# Fitting a nanobody to an MPN domain

The surface that this nanobody covers on its target, an MPN domain-containing protein, is assembled from helices, loops and strands. Aromatic and aliphatic side chains lie among polar and charged ones.

Target sequence: MAVKIKKDIQDKIIKHAQEEAPIEACGYLASQDGVIVRHYEMKNIDQSLEHFSFDPKDQFFVVRDARAQGLEISAVYHSHPASPARPSAEDIRLAYDPSLSYVIVSLAGGRRDVKSFRIVRSNAAAEEMEIVD

Starting nanobody: QWQLVESGGGLVQAGGSLRLSCTASGFTFSDFNMGWYRQTAGNEREWVAFINLYGTTTYADSVKGRFTISRDNAKNTVYLQMNSLKPEDTAVYYCATLPGYGPFYVSWGQGTPVTVSS

Predicted structure:
Amino acid sequence: MAVKIKKDIQDKIIKHAQEEAPIEACGYLASQDGVIVRHYEMKNIDQSLEHFSFDPKDQFFVVRDARAQGLEISAVYHSHPASPARPSAEDIRLAYDPSLSYVIVSLAGGRRDVKSFRIVRSNAAAEEMEIVD
Amino acid sequence: QWQLVESGGGLVQAGGSLRLSCTASGFTFSDFNMGWYRQTAGNEREWVAFINLYGTTTYADSVKGRFTISRDNAKNTVYLQMNSLKPEDTAVYYCATLPGYGPFYVSWGQGTPVTVSS
């Protein structure tokens, strides 16, 4: 089933990835009625080019904020400033929640490649993305 | 099955110290981020401290500068060194695995009670 995302949200996560490069950008995406309508830019506390971690304080804030606005956290996004939009082995190990989409923004080769994955027990399967306006 | 067992809680006077331990089994401990949480009666669990795979740490504002989280992957153990304890630190303390990217926890320990008397 396709992941539905508002165009302006996709543009914003690409912009976030560009602004943080060469450090990995990260955050959450929230849905209303099955459409991603909100992004939450979050600090990568690892400050790394190749991995990220969230500050748990920010994770708790985002969950509370989304709930207060009637939204559901439906995806995690992060960037690959210099590698393809494919999950790394570490991404797969840390993506334990099979109910979430794992969205990767790649800037490799000057591109703006956005891919989504469902990750279940070390298996990553690509998901189709659909831009909605 | 995944198990997390906390220990080291007890009664301590304000200004004192305690060291909590959490021993993990049933999973590859070194692959997980770990955290400490606490809960007082009638309230939701409150996050206290976090340590990732690489040793990066973060703390709740209420404990920063007083508490230190650490891990020993060879012993499958995460620690919480609590210094300069205050009566408001009284709670049941839980360790937990974190799923990394998701906002939800994978597993909880049974908890270890800490009481800080004035």
């Amino acid at each position: 089933m396709a992941v539905k995302i508002k165009k302006d949200i996709q543009d914003k996560i690409i912009k976030h990835a560009q602004e943080e490069a060469p450090i990995e950008a990260c955050g959450y995406l929230a849905s209303q009625d099955g459409v991603i309508v909100r992004h939450y830019e979050m600090k990568n506390i690892d400050q790394s080019l190749e991995h990220f971690s969230f500050d748990p304080k920010d994770q708790f804030f985002v969950v509370r904020d989304a709930r207060a606005q009637g939204l559901e956290i439906s995806a995690v996004y992060h960037s690959h400033p210099a590698s393809p939009a494919r999950p790394s082995a570490e991404d797969i190990r840390l993506a334990y929640d099979p109910s979430l989409s794992y969205v990767i923004v790649s800037l490799a080769g000057g591109r703006r490649d956005v891919k989504s994955f469902r990750i279940v027990r070390s298996n990553a399967a690509a998901e189709e993305m659909e831009i909605v306006d | 099955q995944w198990q997390l067992v906390e220990s080291g809680g007890g009664l301590v006077q304000a200004g004192g110290s305690l060291r909590l331990s959490c021993t993990a089994s049933g999973f590859t401990f070194s692959d997980f981020n770990m955290g400490w949480y606490r809960q007082t009666a009638g309230n939701e669990r409150e996050w206290v401290a976090f340590i990732n795979l690489y040793g990066t740490t973060t703390y709740a504002d209420s404990v920063k500068g007083r508490f230190t989280i650490s891990r020993d992957n060879a012993k499958n153990t995460v620690y919480l060194q609590m210094n300069s304890l205050k009566p408001e630190d009284t709670a049941v303390y839980y360790c937990a695995t974190l799923p990394g990217y998701g906002p939800f926890y994978v597993s909880w320990g049974q908890g270890t009670p800490v009481t800080v008397s004035s």

All structures and effects on binding described here come from a computer model rather than from measurement. Residues are numbered sequentially along each chain, not by an antibody scheme. Each mutant is made from and compared with the working design, the best so far, and only improvements are carried forward.

## G102R

The binder's G102, in CDR3, hydrogen-bonds through its backbone to target Q59. What happens when it becomes arginine?

By the model, the mutant is about as likely to bind, so glycine stays. Arginine keeps the backbone bond and adds a salt bridge to target D97, whose benefit may be offset by the cost of ordering a long side chain.

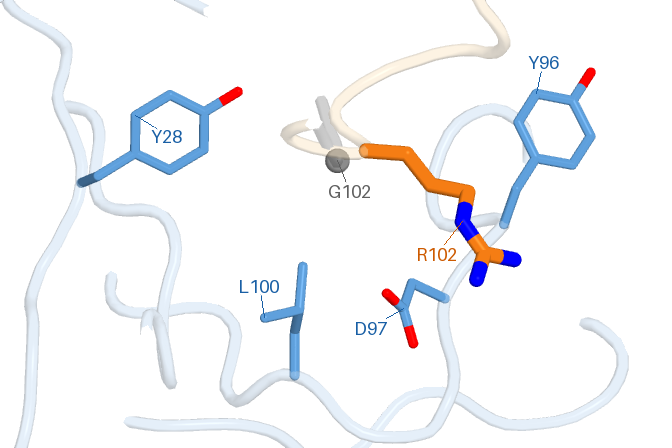
G102R, with the old residue in gray, the new side chain in orange and target Y28, Y96, D97 and L100 in blue. Only one of the repeated predictions is pictured each time, with dashes for its possible hydrogen bonds; some don't hold up in repeat predictions, and the text doesn't count them.

## Y101W

Y101 in CDR3 nestles among target F52, V76, D91, L94 and Y102. It hydrogen-bonds to D91 and, through its backbone, to target Y28 and L94. How does tryptophan fare here?

The predicted chance of binding hardly moves, and tyrosine is retained. Tryptophan preserves the packing and reaches target A95, but gives up the bonds to D91 and L94. Filling this pocket with an aromatic ring seems to matter more than those bonds.

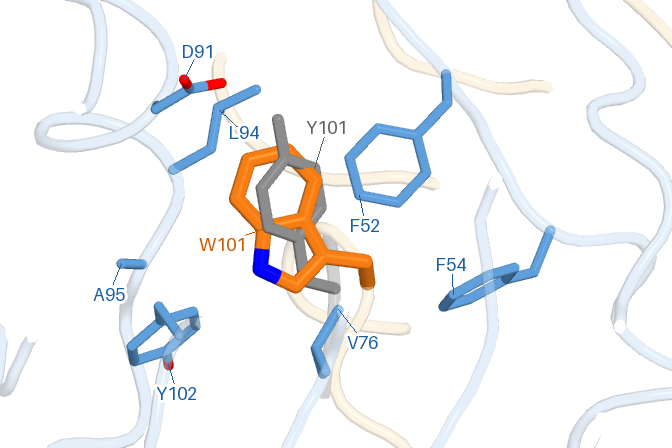
Y101W among target F52, F54, V76, D91, L94, A95 and Y102.

## G100L

The binder's G100, also in CDR3, only grazes target F54, Q59 and L94. What does leucine do in its place?

This mutant is far more likely to bind, by the model, and becomes the working design. Leucine rests against target S53 and L94, probably filling space that glycine leaves empty and shielding nonpolar surface from water.

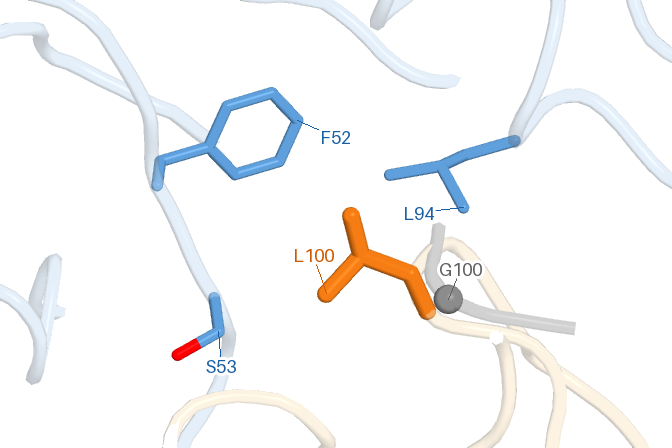
G100L beside target F52, S53 and L94.

## L98I

L98 in CDR3 makes only glancing contact with target Q59. Does it matter if isoleucine takes over?

It does: the model rates binding less likely, and leucine stays. Isoleucine has just as little contact with Q59, while binder P99 loses its packing against target Y96 and binder F104 trades target V63 for I73. Branching near the backbone may shift the loop.

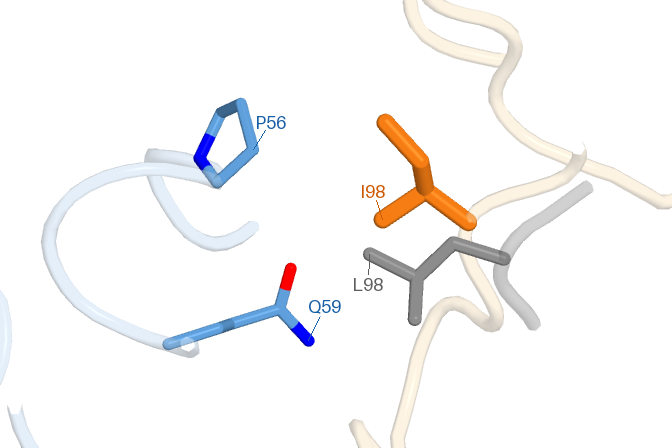
L98I near target P56 and Q59.

## T58S

In CDR2, T58 lies just within reach of target D55 and P56. What follows from trimming it to serine?

Binding is about as likely as before in the model, so the replacement is set aside. The contacts are unchanged, suggesting that threonine's methyl group contributes little.

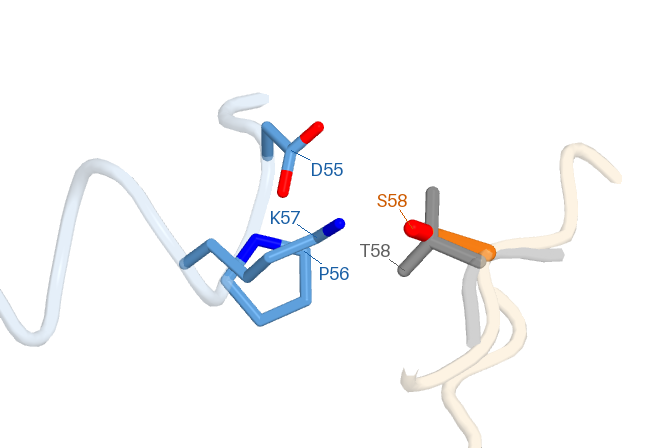
T58S with target D55, P56 and K57.

## L100I

The working design's L100 leans on target S53 and L94. How does its isomer, isoleucine, compare?

The model finds the two about equally likely to bind, and leucine remains. Isoleucine meets the same target residues, so the exact branching appears unimportant here.

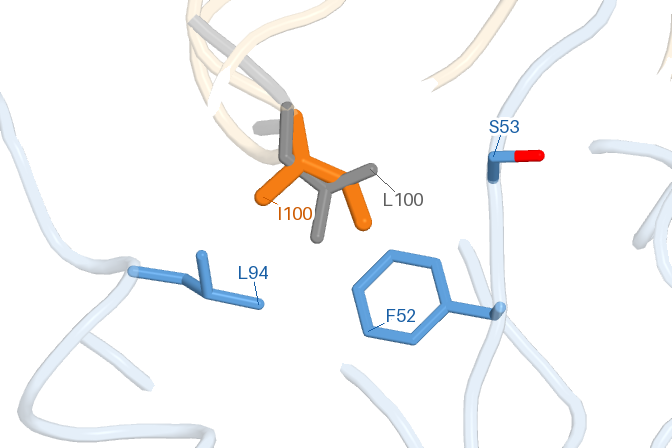
L100I next to target F52, S53 and L94.

## T58V

Binder T58 brushes target D55 and P56. What if valine, similar in shape but nonpolar, replaces it?

The modelled likelihood of binding stays level, and threonine is kept. Valine does settle against target P56, but with serine also neutral, this position looks peripheral.

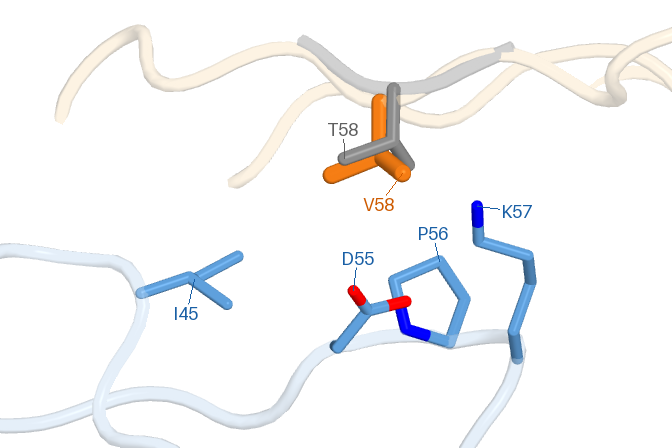
T58V alongside target I45, D55, P56 and K57.

## N52Q

N52 in CDR2 hydrogen-bonds to D46 and S53, both in target loops. What comes of extending its amide by one carbon, to glutamine?

By the model, the mutant is far less likely to bind, and it is dropped. The complex cannot be placed reliably, so there are no new contacts to interpret. One possibility is that the longer side chain lacks room.

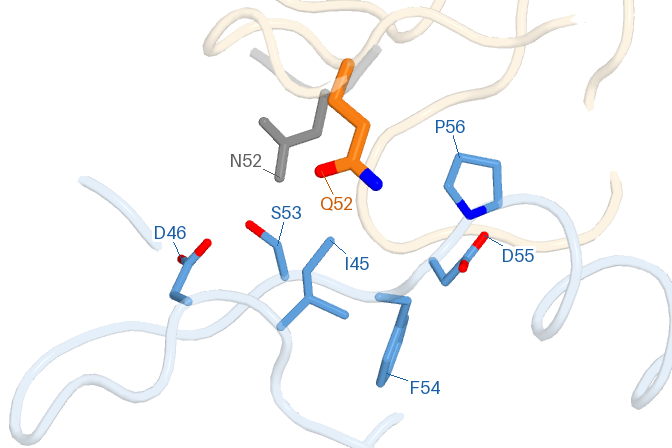
N52Q with target I45, D46, S53, F54, D55 and P56.

## P99M

P99 in CDR3 lies against target Y96. How does the design respond to methionine?

It becomes less likely to bind, according to the model, so proline stays. Methionine contacts target Y96 and D97, while the binder's framework residue W2 loses its contact with Y96. Proline's rigid ring may help hold CDR3 in shape.

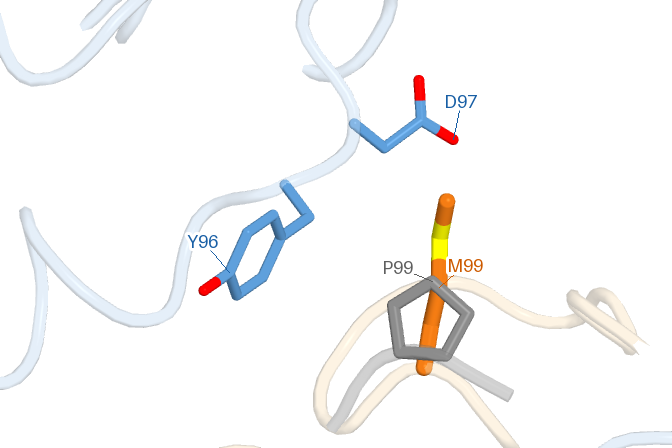
P99M beside target Y96 and D97.

## Y101K

Binder Y101 now sits among target F52, V76, L94, A95 and Y102, with a hydrogen bond to D91 and a backbone bond to Y28. What does a positively charged lysine do here?

Predicted binding becomes far less likely, and tyrosine keeps its place. Lysine forms a salt bridge with target D91 and still touches F52 and L94, but loses V76, A95, Y102 and the bond to Y28. A charge pair apparently cannot make up for the broad packing that tyrosine and tryptophan supply.

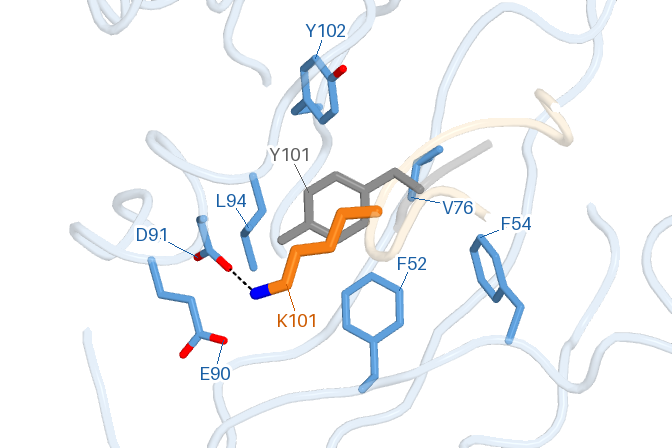
Y101K amid target F52, F54, V76, E90, D91, L94 and Y102.

## D31G

D31 in CDR1 forms a salt bridge with target R93 and touches L94. What is the effect of removing its side chain?

The model judges the glycine mutant less likely to bind, so aspartate remains. The salt bridge disappears and only a faint contact with L94 survives, which plausibly explains the decline.

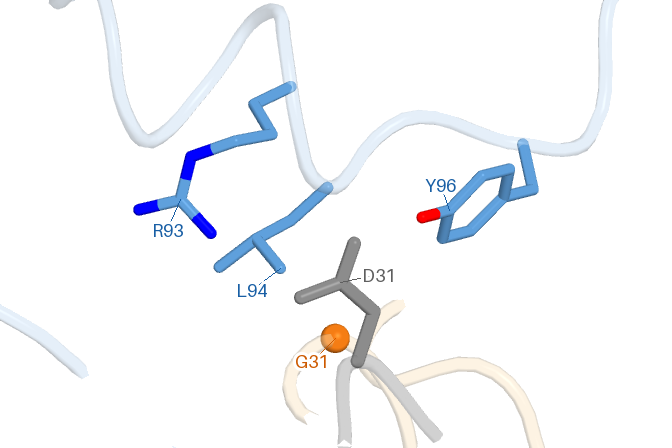
D31G near target R93, L94 and Y96.

## L100V

Binder L100 contacts target S53 and L94. What changes with the shorter valine?

The computed chance of binding is much the same, and leucine is retained. Valine lets go of S53 but holds L94, pointing to L94 as the useful contact that leucine, isoleucine and valine share.

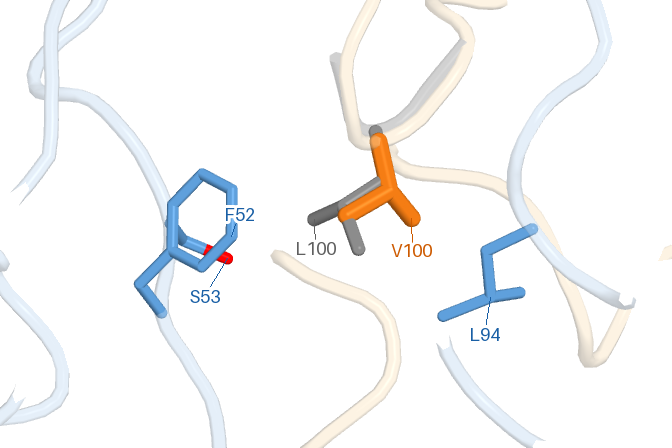
L100V with target F52, S53 and L94.

## T56I

T56 in CDR2 rests on target I45. Does the more hydrophobic isoleucine make a difference?

Hardly any: by the model, this mutant is about as likely to bind, and threonine stays. Isoleucine touches the same residue and finds no new partner.

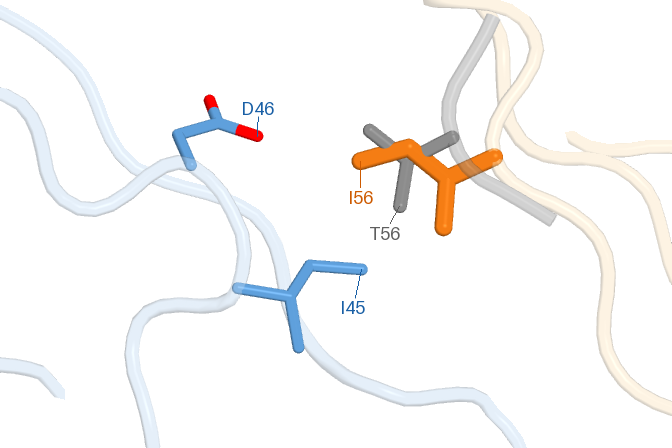
T56I next to target I45 and D46.

## N52S

Binder N52 hydrogen-bonds to target D46 and S53. How does serine, with its short hydroxyl side chain, fare?

Serine makes the nanobody far more likely to bind, by the model, and joins the working design. It bonds to target S53 but not D46. Meanwhile, binder Y54 gains packing against target E90, and binder Y101 bonds to the backbone of target D91. Together with the glutamine result, this suggests a tight spot where a smaller residue lets the loops seat better.

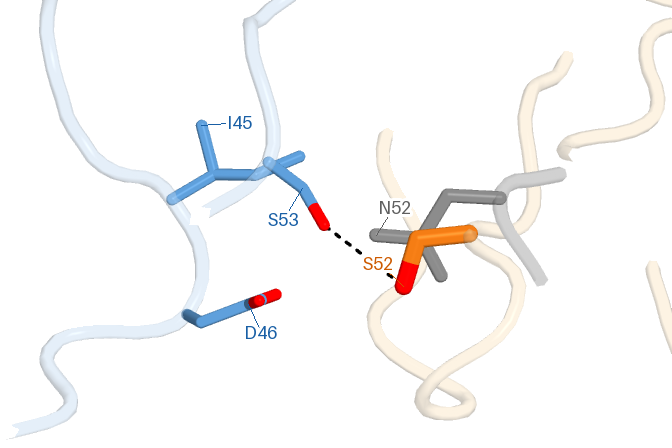
N52S beside target I45, D46 and S53.

## G102D

In the working design, G102 only skims target Y28, Q59 and L100. What happens with aspartate there?

The model's chance of binding falls, so glycine is kept. Aspartate puts a negative charge near target D97. Binder W2 and P99 lose their packing against target Y96, and binder S52 loses its bond to target S53. Since arginine is tolerated here in the starting design, repulsion is a likelier cause than bulk.

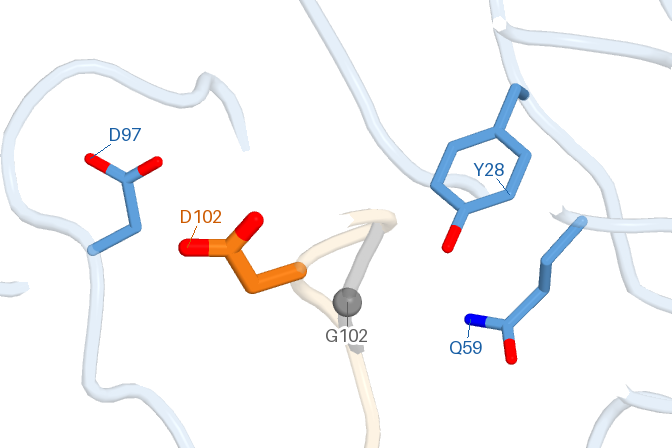
G102D with target Y28, Q59 and D97.

## G100L/N52S

The best design overall carries G100L/N52S. By the model, it is far more likely to bind than the starting nanobody, and its interface is predicted with confidence.

Final sequence: QWQLVESGGGLVQAGGSLRLSCTASGFTFSDFNMGWYRQTAGNEREWVAFISLYGTTTYADSVKGRFTISRDNAKNTVYLQMNSLKPEDTAVYYCATLPLYGPFYVSWGQGTPVTVSS

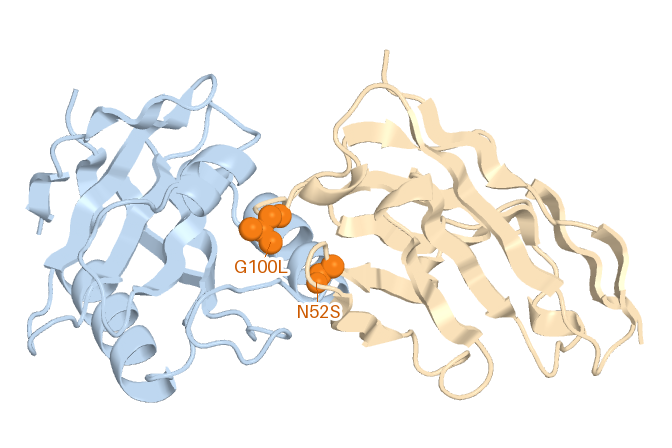
The final complex, with the target in pale blue, the binder in pale orange and the side chains of G100L/N52S as orange spheres.

## What this target wants from a binder

The predictions favor an aromatic residue at binder position 101, filling the pocket lined by target F52, V76, L94, A95 and Y102. Beside it, position 100 does well with an aliphatic side chain against target L94, whether leucine, isoleucine or valine. In CDR2, they favor a small serine at 52, bonded to target S53.

They also favor keeping binder D31 opposite target R93, binder P99 against target Y96, and leucine at 98. Binder positions 56 and 58 tolerate the modest replacements tried, without gain.

The model disfavors a longer amide at binder position 52, lysine at 101, a negative charge at 102 near target D97, and glycine at 31 or 100. On this surface, predicted binding appears to benefit more from side chains that fit the available space than from added salt bridges.